Engineer: The target is a recombinase family protein from Nocardia, possibly just one domain of it, and the binder is a 67-residue minibinder.

Target: MRRRPAAVGYLRRDVSGARQQWDEVLIRSLAQRFGYDLSKTVVFGAETEDTVGRLMNVARRLGTDAVIVPSAAHFDGDVPGELVQVCDVITVAPEYTYARRPSSPFADEVQGPRPA

Starting binder: EPVTEKDFRELIELLRAGGDREYRALLRRFEAEVEKDPKLMQIFAKLMKKAFDELDAARAKEKKAKQ

Co-folded model of the target and the binder:
Amino acid sequence: MRRRPAAVGYLRRDVSGARQQWDEVLIRSLAQRFGYDLSKTVVFGAETEDTVGRLMNVARRLGTDAVIVPSAAHFDGDVPGELVQVCDVITVAPEYTYARRPSSPFADEVQGPRPA
Amino acid sequence: EPVTEKDFRELIELLRAGGDREYRALLRRFEAEVEKDPKLMQIFAKLMKKAFDELDAARAKEKKAKQ
């Protein structure tokens, strides 16, 4: 059934280093706590090209509602806007949700105050 | 205060029950221990992976049984 939100974990092994197995545990733990059905964690190496594009393809194929990642460092410090257009992105440390923002045909027309 | 084997069994029980506030609080104690000791981090990572693998397997078996 399509009732539980779907998640895919993501990490770069070169960023996690010796913490990789622990980072994978933390991803699974967050998915459990937030009620996601976590299908798998995608692990890329430093040699992987277009990690964001490949991750988007995996997310699309699996019908993913959220990508869960240990931290923004796995995106070189900046969570990609193109990924957030497709699904939520949730970091474990700090625990934060980049809520999905599909492209607007009126890009950046309105700037509201940031939430407190 | 150091975590014990009894604490780990409780952590796993809380995980199976849904992994909510009590689970997170106890997990934070384990997180504090692993930040101090890379060898403990490897040990706890393996134990937790096994617990999650078992949980995933049980869920997969339940889905098949219902179909």

Where is the site?

Analyst: Mostly on the target helix spanning Arg19 to Arg33, with loop residues Arg4, Ala18 and Glu95 nearby. All structures and binding outcomes here are computed, not measured. Each step is compared with the reference, the best design so far.

Engineer: The first replacement is F52Y. Binder Phe52 packs against target Arg28 and Ser29, and its backbone hydrogen-bonds to Arg28.

Analyst: That is a large predicted loss. Tyrosine keeps the packing, but the hydrogen bond disappears, and binder Tyr23 stops packing against target Arg33. The added hydroxyl may shift how the helices meet.

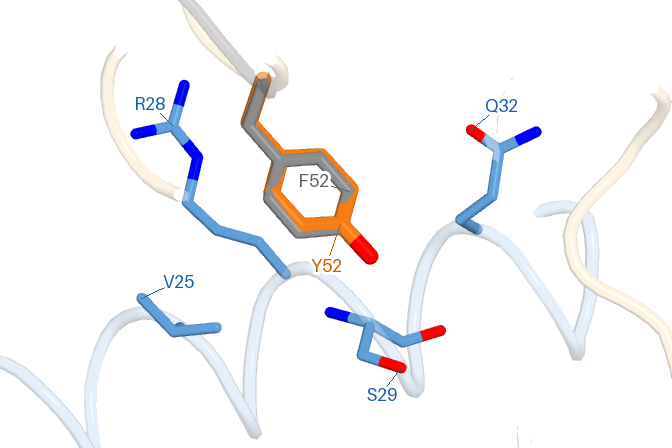
F52Y near target Val25, Arg28, Ser29 and Gln32, with the old side chain gray, the new one orange and the target's residues blue. Only one of the repeated predictions is pictured each time, with dashes for its possible hydrogen bonds; only those that persist from model to model count as bonds in the text.

Engineer: What about M41R+A45S? Binder Met41 rests on target Arg19 and Trp22, and binder Ala45 on Gln21 and Trp22.

Analyst: This is expected to be a stronger binder and becomes the reference. Arg41 adds packing with target Ala18, while Ser45 hydrogen-bonds to the Trp22 backbone. Together these apparently outweigh the like charge near Arg19 and binder Gln42's lost hydrogen bond to Ala18.

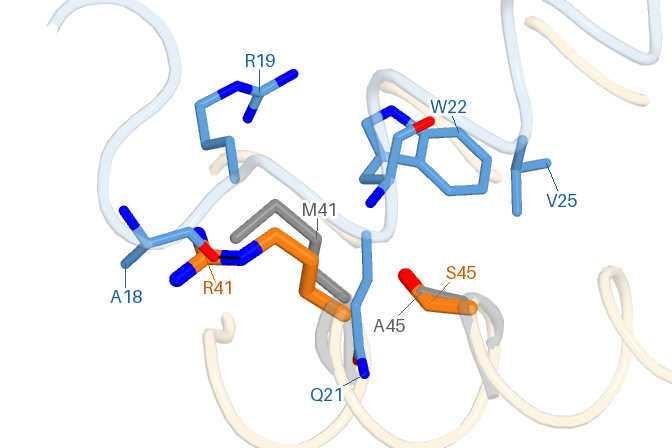
M41R+A45S with target Ala18, Arg19, Gln21 and Trp22.

Engineer: And D20E+S45Q? Binder Asp20 forms a salt bridge with target Arg33, and Ser45 has those Gln21 and Trp22 contacts.

Analyst: The pair gives a predicted loss. Gln45 preserves serine's contacts, but Glu20 only packs against Arg33. The missing salt bridge is a plausible cause.

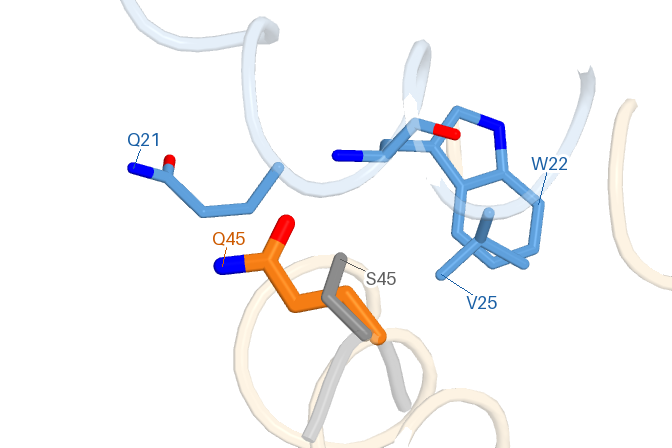
S45Q with target Gln21, Trp22 and Val25.

Engineer: Binder Phe44 leans on target Trp22. What does F44Y do?

Analyst: It is expected to make a weaker binder. Tyr44 hardly reaches Trp22, although binder Leu55 now packs against target Gln32. A polar hydroxyl may suit this hydrophobic spot poorly.

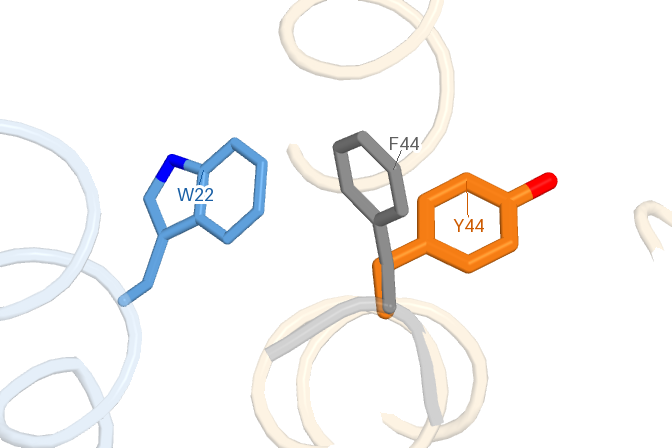
F44Y beside target Trp22.

Engineer: Binder Leu55 only grazes target Gln32 in the reference. How does L55F fare?

Analyst: It brings a predicted loss. The ring also just brushes Gln32, so the contacts don't explain the drop.

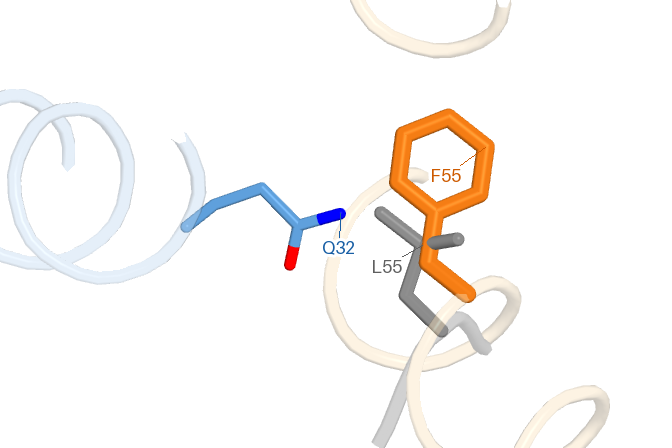
L55F beside target Gln32.

Engineer: Suppose those Trp22 and Gln32 neighbours change together, as F44P+L55D.

Analyst: The predicted loss is large, and the binder cannot be placed reliably. Proline probably disrupts the third helix, and aspartate is a poor helix former too, but their effects can't be separated.

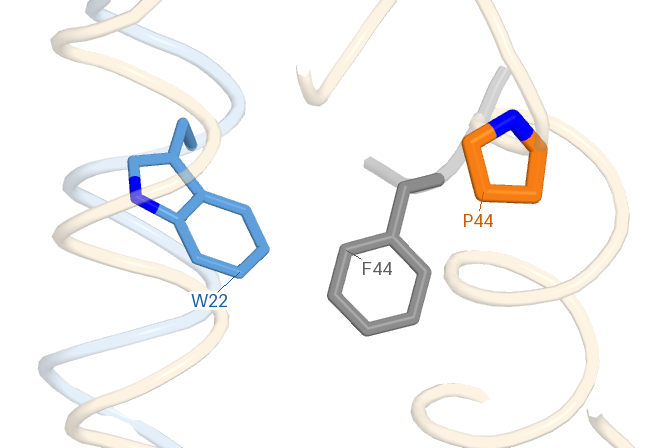
F44P near target Trp22, with the variant overlaid on the reference pose.

Engineer: What about D20E alone, at the binder's salt bridge to target Arg33?

Analyst: Expect a weaker binder. Glu20 makes only marginal contact with Arg33. The longer side chain seems to misplace the charge, which could also account for the result of D20E+S45Q.

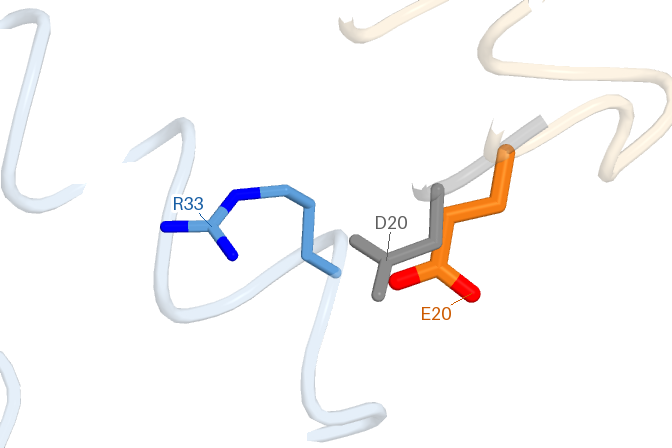
D20E beside target Arg33.

Engineer: Next is L15F+D56R. Binder Leu15 sits against target Gln32, and binder Asp56 pairs with Arg28.

Analyst: This is expected to be a much weaker binder, with no trustworthy docking arrangement. Arg56 would turn attraction to Arg28 into repulsion, and Phe15 may crowd Gln32. Either could be responsible.

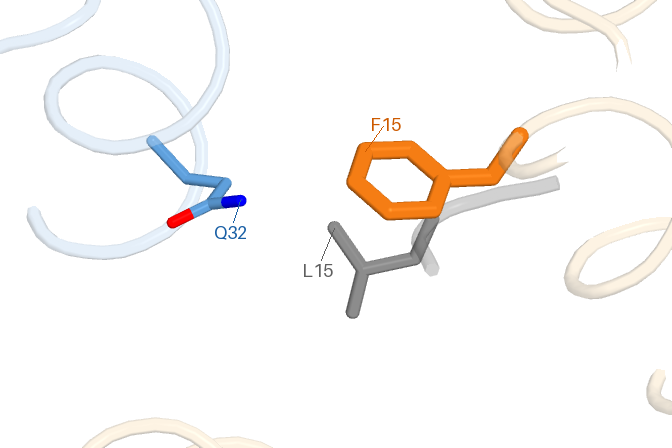
L15F near target Gln32, with the variant overlaid on the reference pose.

Engineer: Binder Arg41 lies against target Ala18, Arg19 and Trp22, despite sharing Arg19's charge. What happens with R41Q?

Analyst: A large predicted loss follows. Gln41 still touches Arg19 and Trp22 but not Ala18. Arginine's long side chain may cover this patch better, enough to offset any repulsion.

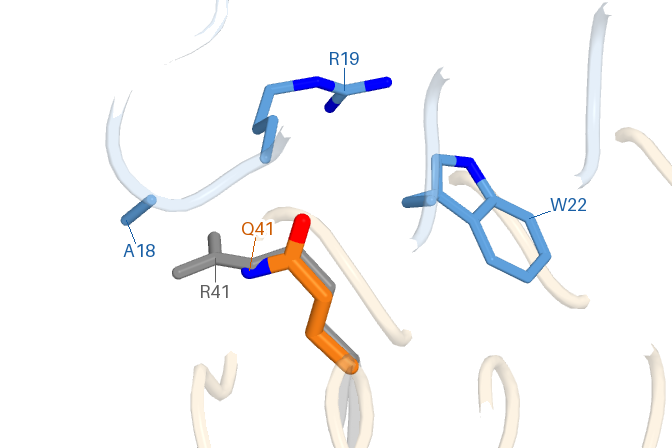
R41Q with target Ala18, Arg19 and Trp22.

Engineer: Consider S45L+D53E. Binder Ser45 touches target Gln21 and Trp22 and bonds to the latter's backbone, while binder Asp53 forms a salt bridge with Arg28.

Analyst: Together they are expected to make a far weaker binder. Leu45 adds packing with target Val25 but cannot supply that hydrogen bond, and Glu53 has no stable partner. Binder Arg41 also leaves Arg19 and Trp22, perhaps displaced by leucine. New packing by binder Leu27 and Leu55 apparently doesn't compensate.

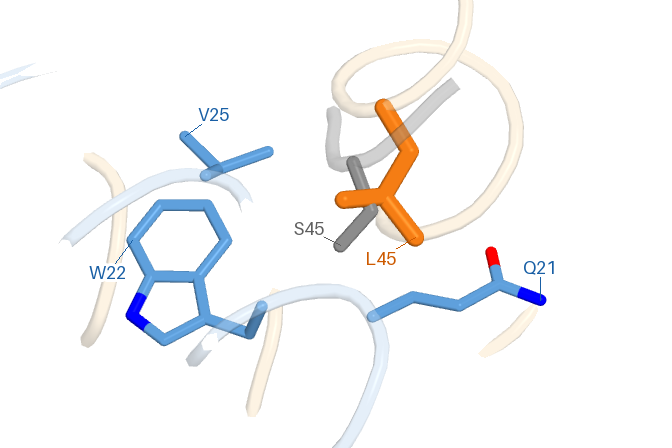
S45L with target Gln21, Trp22 and Val25.

Engineer: Binder Lys49 only skims target Val25 and Arg28. What comes of K49H?

Analyst: A predicted gain, and it is carried forward. His49 hydrogen-bonds to target Arg28 and to both the side chain and backbone of Gln21, and packs against Glu24 and Val25. Its compact ring can donate and accept hydrogen bonds, which likely suits this polar patch.

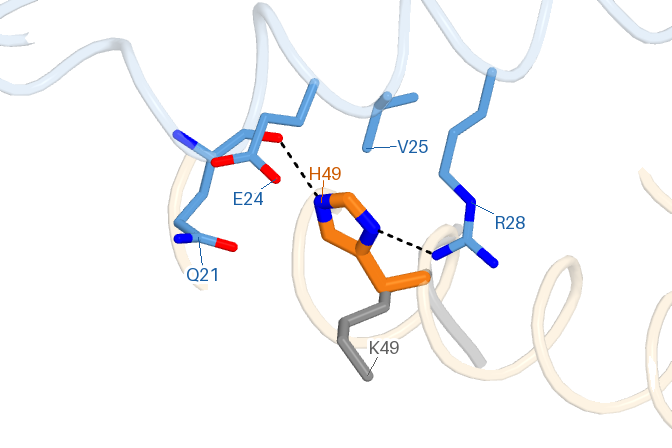
K49H with target Gln21, Glu24, Val25 and Arg28.

Engineer: Then D20A+Y23M? Binder Asp20 pairs with target Arg33. Binder Tyr23 hydrogen-bonds to Ser29 and packs against Ser29 and Arg33.

Analyst: The result is a large predicted loss. Neither new residue holds a lasting target contact, and binder Leu27, His49 and Arg59 also lose interactions. Removing both polar anchors probably loosens the wider interface.

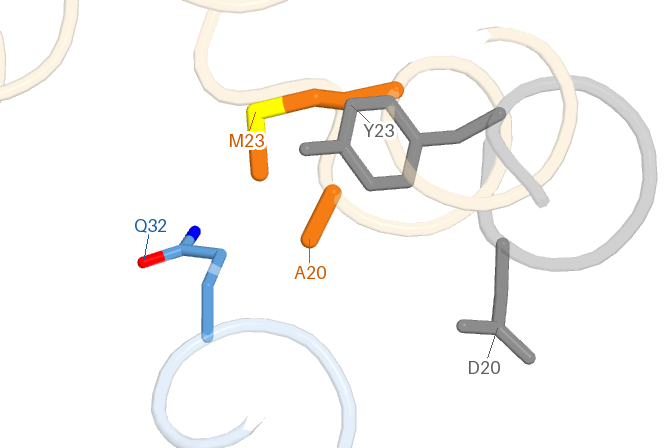
D20A+Y23M near target Gln32, with the old binder overlaid on the new pose.

Engineer: How about D53R+R59Q? Binder Asp53 pairs with target Arg28. Binder Arg59 hydrogen-bonds to Gln32 and lies against the like-charged Arg4.

Analyst: That is expected to be a weaker binder. Arg53 finds no firm contact, Gln59 merely grazes Arg28 and Gln32, and binder His49 loses its bond to Arg28. Reversing the charge beside Arg28 is a likely contributor.

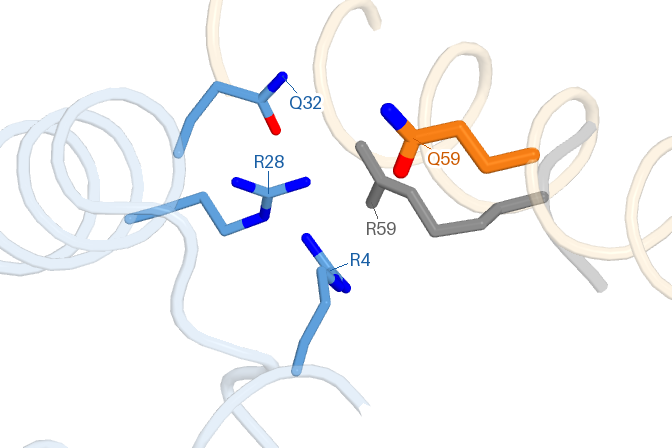
R59Q with target Arg4, Arg28 and Gln32.

Engineer: And H49N+D53E? Binder His49 contacts target Gln21, Glu24, Val25 and Arg28, and Asp53 has its Arg28 salt bridge.

Analyst: Here the predicted loss is large. Asn49 retains only the hydrogen bond to Arg28, Glu53 again goes unpaired, and binder Ser45 loses its bond to target Trp22. Both replacements may contribute, despite a new salt bridge between binder Glu31 and target Arg19.

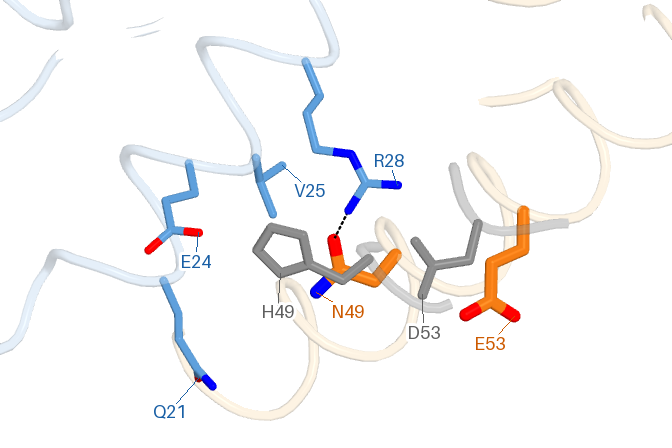
H49N+D53E with target Gln21, Glu24, Val25 and Arg28.

Engineer: Binder Arg24 packs against target Arg33, another positive residue. What does R24K change?

Analyst: Predicted binding is about the same, so the reference stays. Lys24 keeps the packing and the like charge, and forms a salt bridge with target Glu95, while binder Glu31 pairs with Arg19. Either long, positive side chain seems acceptable.

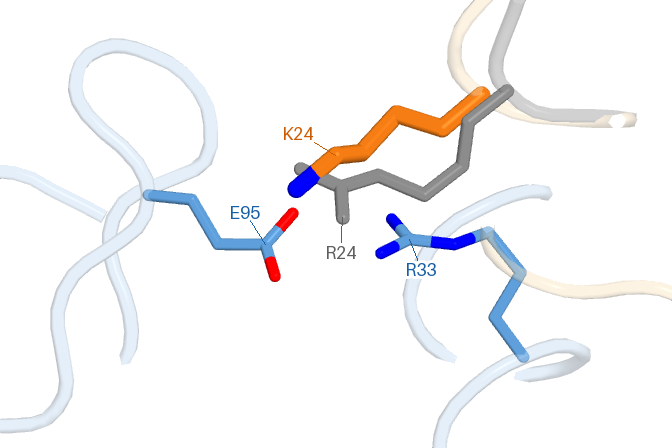
R24K with target Arg33 and Glu95.

Engineer: What about D20Y, at the binder aspartate that pairs with target Arg33?

Analyst: This is expected to be a stronger binder, and it becomes the reference. Tyr20 hydrogen-bonds to target Gln32 and packs against Gln32 and Arg33. That broader contact seems to repay the lost salt bridge, as glutamate's did not. Binder Arg41 lets go of Ala18, so that contact appears dispensable.

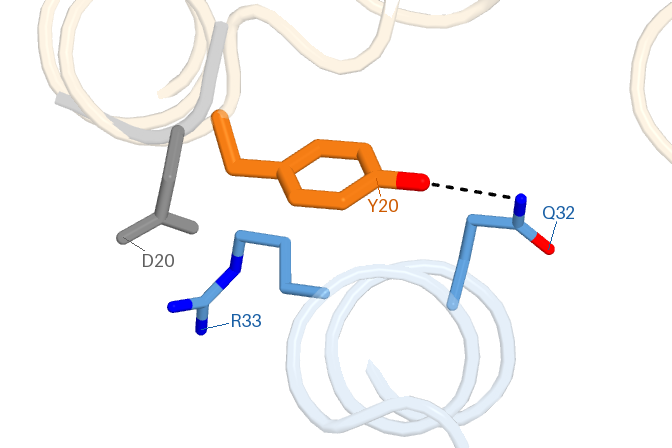
D20Y with target Gln32 and Arg33.

Engineer: Binder Arg59 now rests against the like-charged target Arg4. How does R59K do?

Analyst: There is no clear predicted change, and Arg59 stays. Lysine remains near Arg4 but trades that packing for a hydrogen bond to target Gln32, apparently an even exchange.

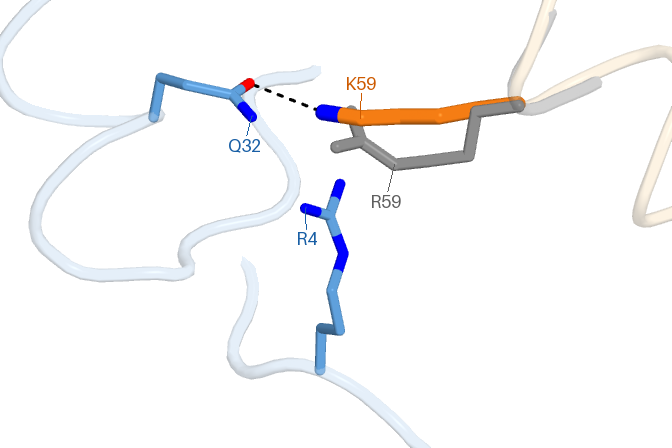
R59K with target Arg4 and Gln32.

Engineer: Binder Phe30 has no consistent contact with the target. What about F30L?

Analyst: It registers as a predicted loss. Leu30 makes no consistent contact either. Binder His49 loses a hydrogen bond to target Gln21, while Phe52 gains packing with Gln32. The smaller side chain may alter the binder's core and shift its helices.

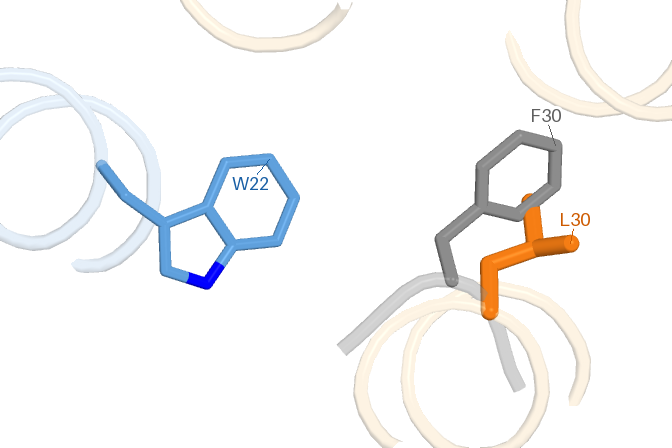
F30L near target Trp22.

Engineer: Which design comes out best overall?

Analyst: The one carrying D20Y+M41R+A45S+K49H. It is expected to be a much stronger binder than the start, and its interface is modelled with confidence.

Final binder: EPVTEKDFRELIELLRAGGYREYRALLRRFEAEVEKDPKLRQIFSKLMHKAFDELDAARAKEKKAKQ

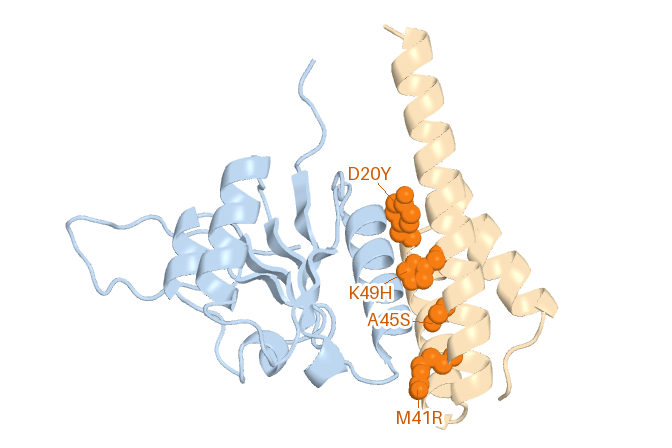
The final complex, with the target pale blue, the binder pale orange and side chains that differ from the start as orange spheres.

Engineer: So what does this target want from a binder?

Analyst: The predictions favor covering the length of its helix with both packing and well-placed polar groups. Around target Trp22, they favor hydrophobic Leu27, Val34 and Phe44 on the binder, plus a long arginine at 41 and a small hydrogen-bonding serine at 45, though those last two arrived together. Binder Glu35 pairs with target Arg19.

In the middle, binder His49 links target Gln21 to Arg28, Met48 covers Val25, and Phe52 covers Arg28 and Ser29. Arg28 appears to want acidic partners, supplied by binder Asp53 and Asp56. Toward target Ser29, Gln32 and Arg33, the predictions favor tyrosines at binder positions 20 and 23, which both pack and hydrogen-bond. Arginine and lysine serve about equally at 24 and 59.

They disfavor tyrosine at binder positions 44 and 52, glutamate at 20, glutamine at 41, phenylalanine at 55 and leucine at 30. Proline within the third helix, and lengthening or reversing the acids facing Arg28, also look worth avoiding, though that evidence comes only from paired replacements.